# Design review: a minibinder against PTS glucose transporter subunit IIA

The target is PTS glucose transporter subunit IIA from Sporomusaceae bacterium SG130.

Target sequence: MFGLFSKKSQLLAPLDGSVIAIDQVPDAVFAQKTVGDGAAIADVTGDLVCAPADGSLEMVFHTNHAFVVKTTDELEVLVHIGINTVELKGQGFERLVEPGTAVKAGQPIIRIDRSVILGAGLSLVTPVVITNGALLSSLEAAVGKTVKAGQDMLLSYKQK

Starting binder sequence: SREEIEREIEELENEFDDDSKYFFELLEKEKEEGSSEYEEEIERMRKKLREAIQELIKLYRELRKQ

The two are predicted to dock like this:
């Protein structure tokens, strides 16, 4: 008898840390879900920021602090590394993959230097939001879990 | 042209960052003053920020066609 597989669509954590609810992000644009619903990674301990799913790298901000992956099932997932980190003008961020490239879940996209970011007095809290959430019938975050980049689930979802 | 689209992307990314700061300031003023006078501007900015992300994605797709 073949096993019944419970298939939940998932986005993986892009960064090592702990999962917090999106409304706990210390940036009102994200906390109020202005650009989408999702979750965030706090207590960041890793230096590689990874693709949350298989898909296409649609954009990377010119200062390398945020990127969007379009998943194979058409979600647009924004990963915004840190808060106010645009102010670093790219310092502490290394682009590993160019926009237009196919990516796999867990693939490193951006390498960060946490000492540069923290040394500037900035938060490493990293929102992960779905910008086209109208496609979803449900979205659940693994709030309270400790996660490893590219390994552990951050968000589970169902599409309409 | 490719150069025009790249300039548009950079300008819109910079504008998004400035708008995010302005949006934060509006929310802080509303909270501090307990006033509804900022509600219309807050909603205008919320829409603008949301639309900017979608426009950036479109511009990046257009750039790849060049």
């Amino acid at each position: 008898m073949f096993g019944l597989f419970s298939k939940k669509s998932q986005l993986l954590a892009p960064l090592d840390g702990s999962v917090i609810a999106i409304d706990q992000v210390p940036d009102a644009v994200f906390a109020q879900k202005t650009v989408g619903d999702g979750a965030a990674i706090a207590d960041v301990t890793g230096d590689l920021v990874c693709a949350p799913a298989d898909g296409s790298l649609e954009m990377v901000f010119h200062t390398n602090h945020a990127f969007v992956v379009k998943t194979t099932d058409e979600l647009e997932v924004l990963v915004h590394i840190g808060i106010n980190t645009v102010e670093l003008k790219g310092q502490g961020f290394e682009r590993l993959v160019e926009p237009g490239t196919a990516v796999k879940a867990g693939q490193p996209i951006i390498r960060i230097d946490r000492s540069v970011i923290l040394g500037a007095g900035l938060s490493l809290v990293t929102p992960v939001v779905i910008t086209n959430g109208a496609l979803l019938s449900s979205l659940e975050a693994a709030v309270g879990k400790t996660v490893k980049a590219g390994q552990d689930m951050l968000l589970s979802y169902k599409q309409k | 042209s490719r150069e025009e689209i790249e300039r548009e992307i950079e300008e819109l990314e910079n504008e998004f960052d400035d708008d995010s700061k302005y949006f934060f300031e509006l929310l802080e003023k509303e909270k501090e003053e307990g006033s509804s006078e900022y509600e219309e501007e807050i909603e205008r900015m919320r829409k603008k920020l949301r639309e900017a992300i979608q426009e950036l994605i479109k511009l990046y797709r257009e750039l790849r066609k060049q």

All structures and binding outcomes described here are computed rather than measured.

## 1. L56T

With L56T, in the binder's second helix, predicted affinity decreases sharply. Leu56 rests against the target's Met59 and Phe61, whereas the shorter, more polar threonine only grazes Met59. The binder's first helix also loses contacts, including a hydrogen bond from Glu13 to the backbone of target His62. Leucine probably fills a hydrophobic site that helps seat both helices, and it stays.

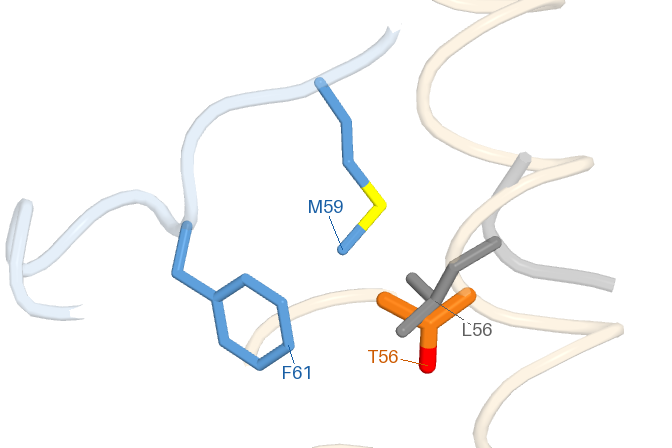
L56T beside target Met59 and Phe61, with the old side chain in gray, the new one in orange and target residues in blue. Throughout, dashed lines are the polar contacts of just the one model drawn; a bond that most other predictions lack is treated as absent in the text.

## 2. R50K

The second-helix mutant R50K ranks about level with the parent sequence and is not kept. Arginine and lysine both only brush the target's Thr34 and Val35, so the swap preserves the charge and has little contact to disturb.

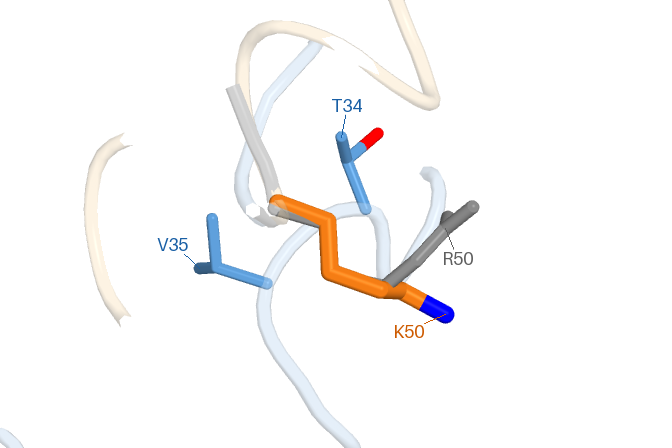
R50K near target Thr34 and Val35.

## 3. E10L, E13D and F16L

Together, E10L, E13D and F16L in the first helix rank far worse. In the parent sequence, Glu10 lies against target His62, Glu13 hydrogen-bonds to that histidine's side chain and backbone, and Phe16 covers target Val35 and Phe61. The mutant cannot be placed reliably on the target, so its contacts are unknown and no single mutation can be blamed. All three are dropped.

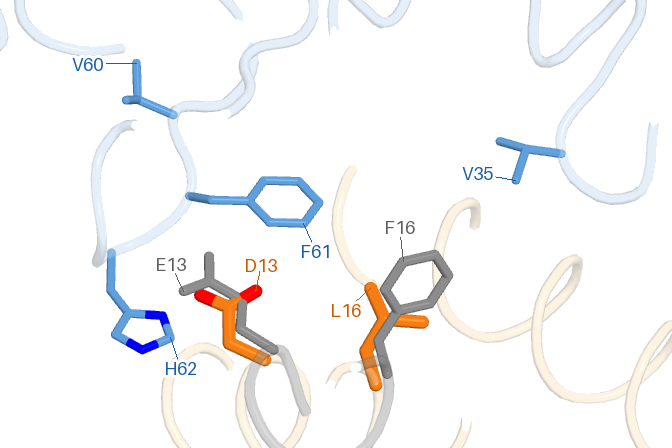
E13D and F16L with target Val35, Val60, Phe61 and His62.

## 4. L49F

L49F, in the second helix, decreases predicted affinity. Leu49 contacts target Thr34, and phenylalanine reaches target Val29 as well, but the salt bridge between binder Arg61 and target Glu76 disappears. The larger ring may shift the helix at a cost that outweighs the added contact. Leucine remains.

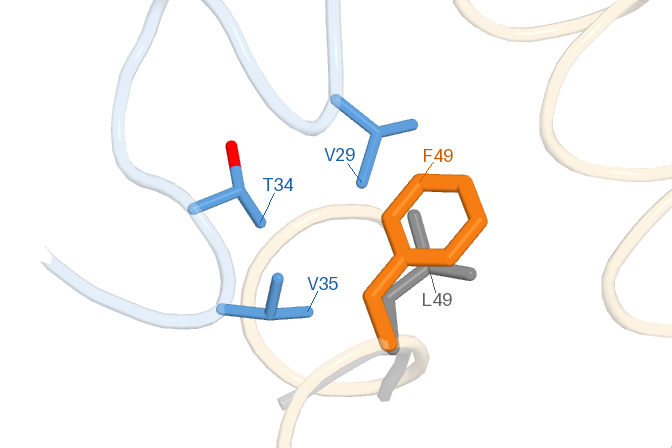
L49F beside target Val29, Thr34 and Val35.

## 5. E10P, E13I and I57L

This mutant combines E10P and E13I in the first helix with I57L in the second, and it ranks worse. Binder Pro10 still touches target His62, though proline tends to disrupt helices. Binder Ile13 stays against target Phe61 and His62 but cannot make the glutamate's hydrogen bonds. At binder position 57, leucine trades contact with target Glu76 for Met59 and Val68. The lost bonds and the proline are plausible costs, but this mutant cannot separate them, and the parent sequence stands.

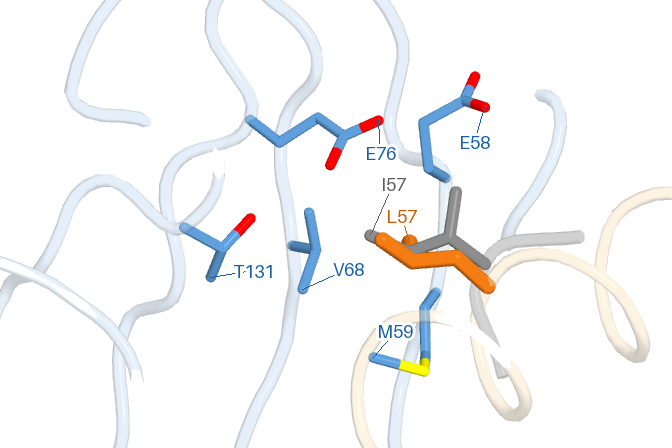
I57L among target Glu58, Met59, Val68, Glu76 and Thr131.

## 6. R61I

Predicted affinity decreases with R61I, near the end of the second helix. Arg61 forms salt bridges with the target's Glu58 and Glu76, despite lying close to its positively charged Lys70. Isoleucine makes only glancing contact with Glu58. A positive side chain seems to suit this mostly acidic patch better than a short hydrophobic one, and arginine is retained.

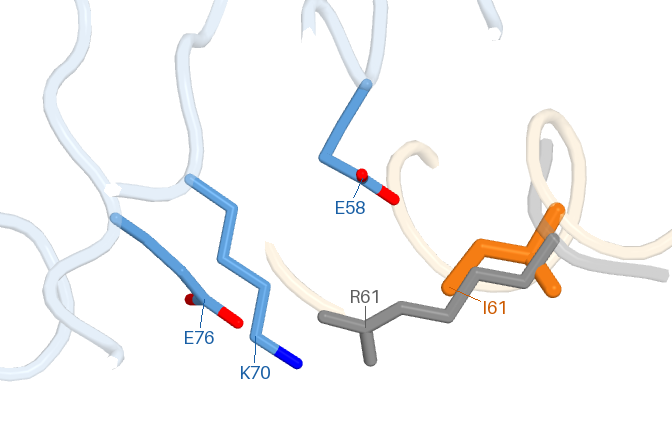
R61I with target Glu58, Lys70 and Glu76.

## 7. Q54N, Y60F and R61K

Three conservative second-helix mutations, Q54N, Y60F and R61K, leave the ranking essentially unchanged. Shortening binder Gln54 removes its hydrogen bonds to target Glu76 and Thr131. Binder Phe60 still lies against target Met59 and Pro99, but lacks the hydroxyl that bonded to the backbone of target Val60. Binder Lys61 keeps the positive charge without either salt bridge.

Unless the mutations offset one another, these particular bonds appear dispensable, and charge at position 61 may matter more than exact pairing. None is carried forward.

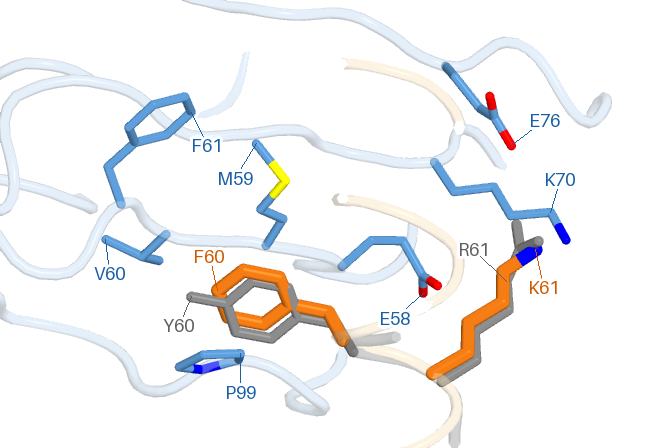
Y60F and R61K with target Glu58, Met59, Val60, Lys70, Glu76 and Pro99.

## 8. E13L

On its own, the first-helix mutation E13L ranks far worse and is discarded. Leucine still meets target Phe61 and His62, but the hydrogen bonds to His62 are gone. Binder Phe16 also loses target Val35, and binder Leu56 loses target Phe61. This suggests that the bonds from Glu13 position the surrounding hydrophobic contacts, which would also fit the mutant containing E13I.

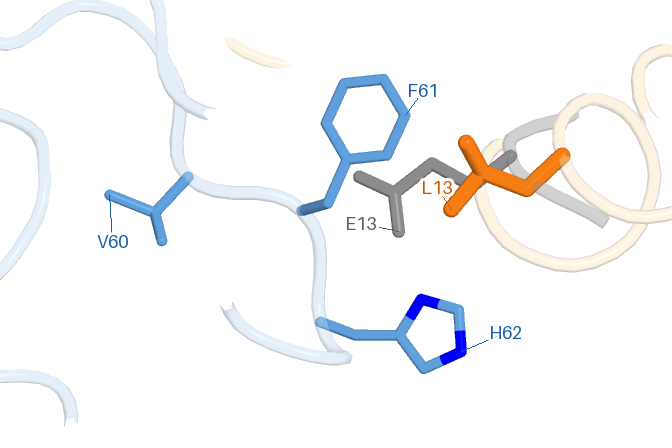
E13L beside target Val60, Phe61 and His62.

## 9. K21R, L49S and L56W

Combining K21R in the first helix with L49S and L56W in the second brings a large decrease in predicted affinity. In the parent sequence, Lys21 hardly reaches target Glu87, Leu49 sits on target Thr34, and Leu56 meets target Met59 and Phe61. No dependable bound structure emerges for the mutant. Serine may remove useful packing and tryptophan may be too bulky, but neither is tested alone. The set is rejected.

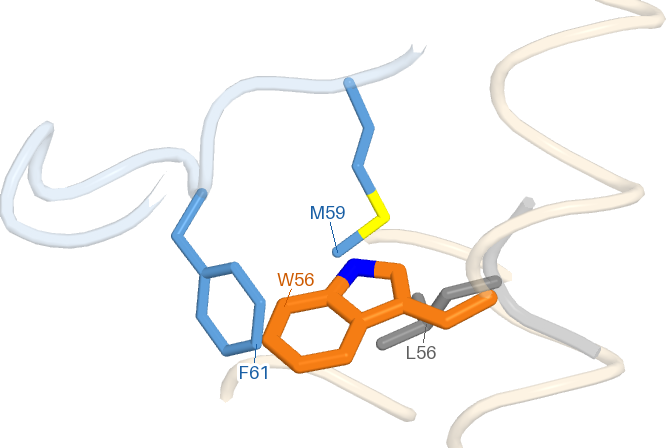
L56W near target Met59 and Phe61, with the mutant laid onto the pose of the parent sequence.

## 10. L27Y

With L27Y, in the first helix, predicted affinity increases. Leu27 contacts only target Gln32, while tyrosine keeps that contact, adds a hydrogen bond to it and extends to target Ala28. Nearby, binder Arg46 exchanges its bond to the Gln32 side chain for bonds to that residue's backbone and to target Thr34. Binder Arg50 gains a bond to the backbone of target Lys33, although binder Ile53 loses target Val35.

A ring with a polar tip seems well suited to this partly polar edge, and the neighboring adjustments may contribute. L27Y joins the parent sequence.

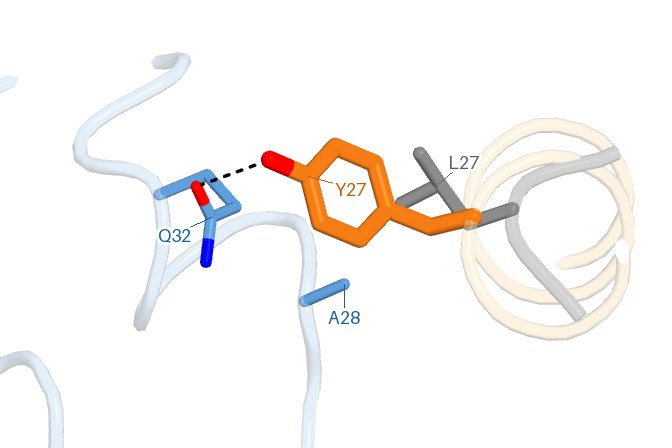
L27Y beside target Ala28 and Gln32.

## 11. L49V

L49V makes no appreciable difference to predicted affinity. Valine keeps the second helix in contact with target Thr34, though binder Arg46 loses its bond to the backbone of target Gln32. The position apparently accepts a smaller aliphatic residue more readily than an aromatic one. The parent sequence keeps Leu49.

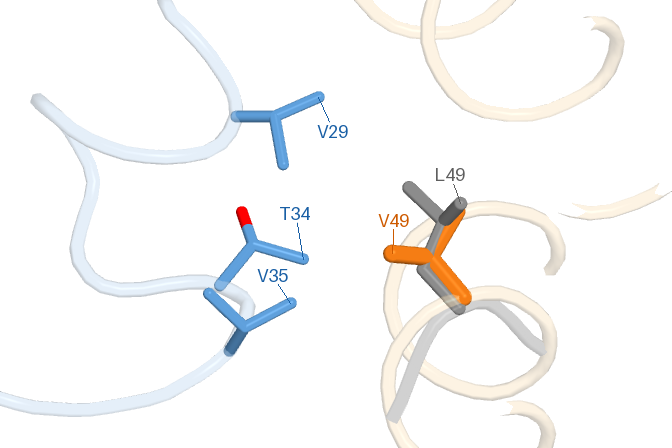
L49V with target Val29, Thr34 and Val35.

## 12. E10L

The first-helix mutant E10L ranks about the same as the parent sequence and is not adopted. Leucine leans on target His62 as glutamate does, so the charge seems unnecessary here. By inference, E13D, F16L or their combination is the likelier source of the loss in mutant 3.

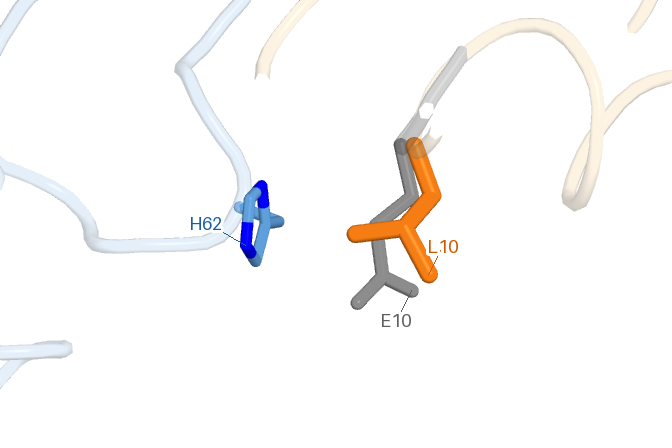
E10L next to target His62.

## 13. Q54R

Predicted affinity holds steady with Q54R in the second helix. Gln54 hydrogen-bonds to target Glu76, whereas arginine finds no lasting partner, and binder Arg46 again loses its bond to the backbone of target Gln32. As in the mutant containing Q54N, giving up the glutamine's bonding appears to cost little. Gln54 stays.

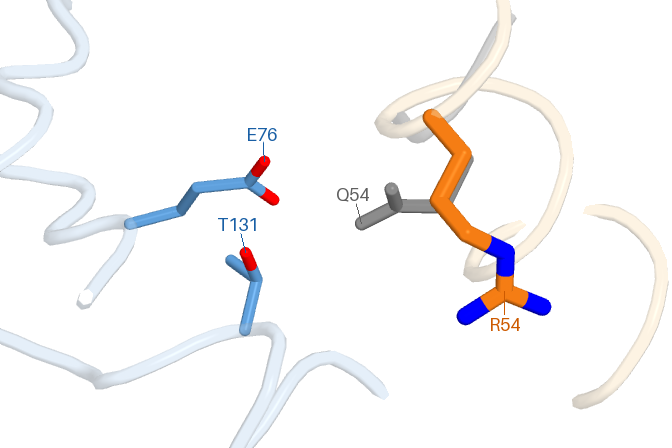
Q54R near target Glu76 and Thr131.

## 14. E13Y

E13Y, in the first helix, decreases predicted affinity steeply. Tyrosine contacts the target's Phe61, His65 and Val86 and hydrogen-bonds to His65, but gives up the bonds to His62. Binder Ile53 regains target Val35, while binder Glu10, Phe16 and Asp17 lose target His62, Val35 and Val86, respectively. The ring probably displaces the first helix, and its new bond does not appear to replace the old anchor. Glutamate is kept.

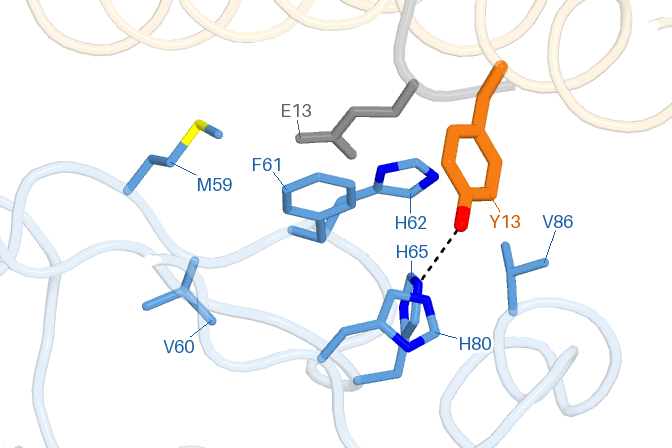
E13Y among target Phe61, His62, His65, His80 and Val86.

## 15. I57L

Made alone, the second-helix mutation I57L ranks better. Ile57 contacts target Met59 and Glu76, and leucine adds target Glu58 and Val68. Branching farther from the backbone probably lets it fit this strand surface more fully. Binder Arg61 loses its salt bridge to target Glu58 but also moves clear of target Lys70.

The result suggests that the first-helix mutations caused the loss in mutant 5, though that mutant also lacked Tyr27. The parent sequence now carries L27Y and I57L.

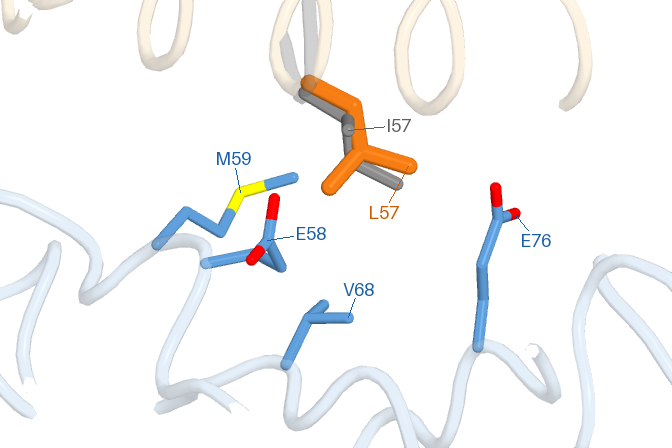
I57L with target Glu58, Met59, Val68 and Glu76.

## 16. F16Y, F23V and F24V

Replacing three first-helix phenylalanines through F16Y, F23V and F24V increases predicted affinity. Binder Tyr16 keeps target Phe61 but loses Val35, and binder Val23 keeps target Val29 but loses Ala28. Binder Val24 only skims target Asp27, Ala28 and Val29, where phenylalanine rested against the first two. Meanwhile, binder Arg50 settles against target Val35, and binder Tyr27 loses its hydrogen bond to target Gln32.

These changes are mostly losses and do not explain the gain, nor can any one mutation take the credit. All three are carried forward.

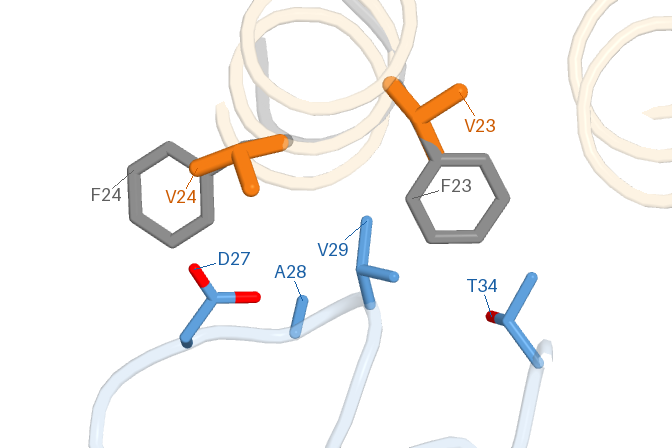
F23V and F24V near target Asp27, Ala28, Val29 and Thr34.

## The final design

The best design carries F16Y, F23V, F24V, L27Y and I57L. It ranks far better than the starting binder, and its interface is predicted with confidence.

Final binder sequence: SREEIEREIEELENEYDDDSKYVVELYEKEKEEGSSEYEEEIERMRKKLREAIQELLKLYRELRKQ

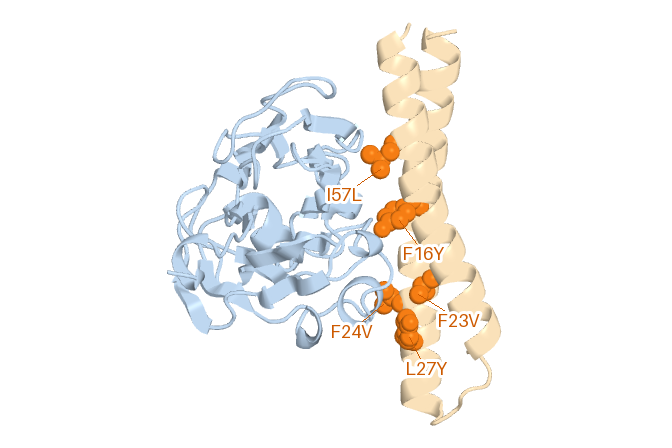
The whole final complex, with the target in pale blue, the binder in pale orange and side chains that differ from the start as orange spheres.

## What this target wants from a binder

The predictions favor a hydrophobic center over the target's Met59 and Phe61, with a polar anchor beside it. On the binder, that means leucine at 56, leucine in preference to isoleucine at 57, and glutamate at 13 to hydrogen-bond with target His62. Every retained design also has an aromatic residue at binder position 16 against target Phe61, although that position is never varied alone.

Along the target's stretch from Ala28 to Val35, the predictions favor tyrosine at binder position 27 and a modest aliphatic residue, leucine or valine, at 49. Valines at 23 and 24 are supported only as a set with Tyr16. Near target Glu58 and Glu76, a positive residue at binder position 61 appears preferable even without a persistent salt bridge. Binder positions 10, 50 and 54 look more forgiving, accepting leucine, lysine and arginine, respectively.

The predictions argue against hydrophobic or aromatic replacements for binder Glu13, threonine at 56, phenylalanine at 49 and isoleucine at 61. Proline at 10, aspartate at 13, leucine at 16, serine at 49 and tryptophan at 56 occur only in combinations that rank worse, so they remain suspect without being individually ruled out.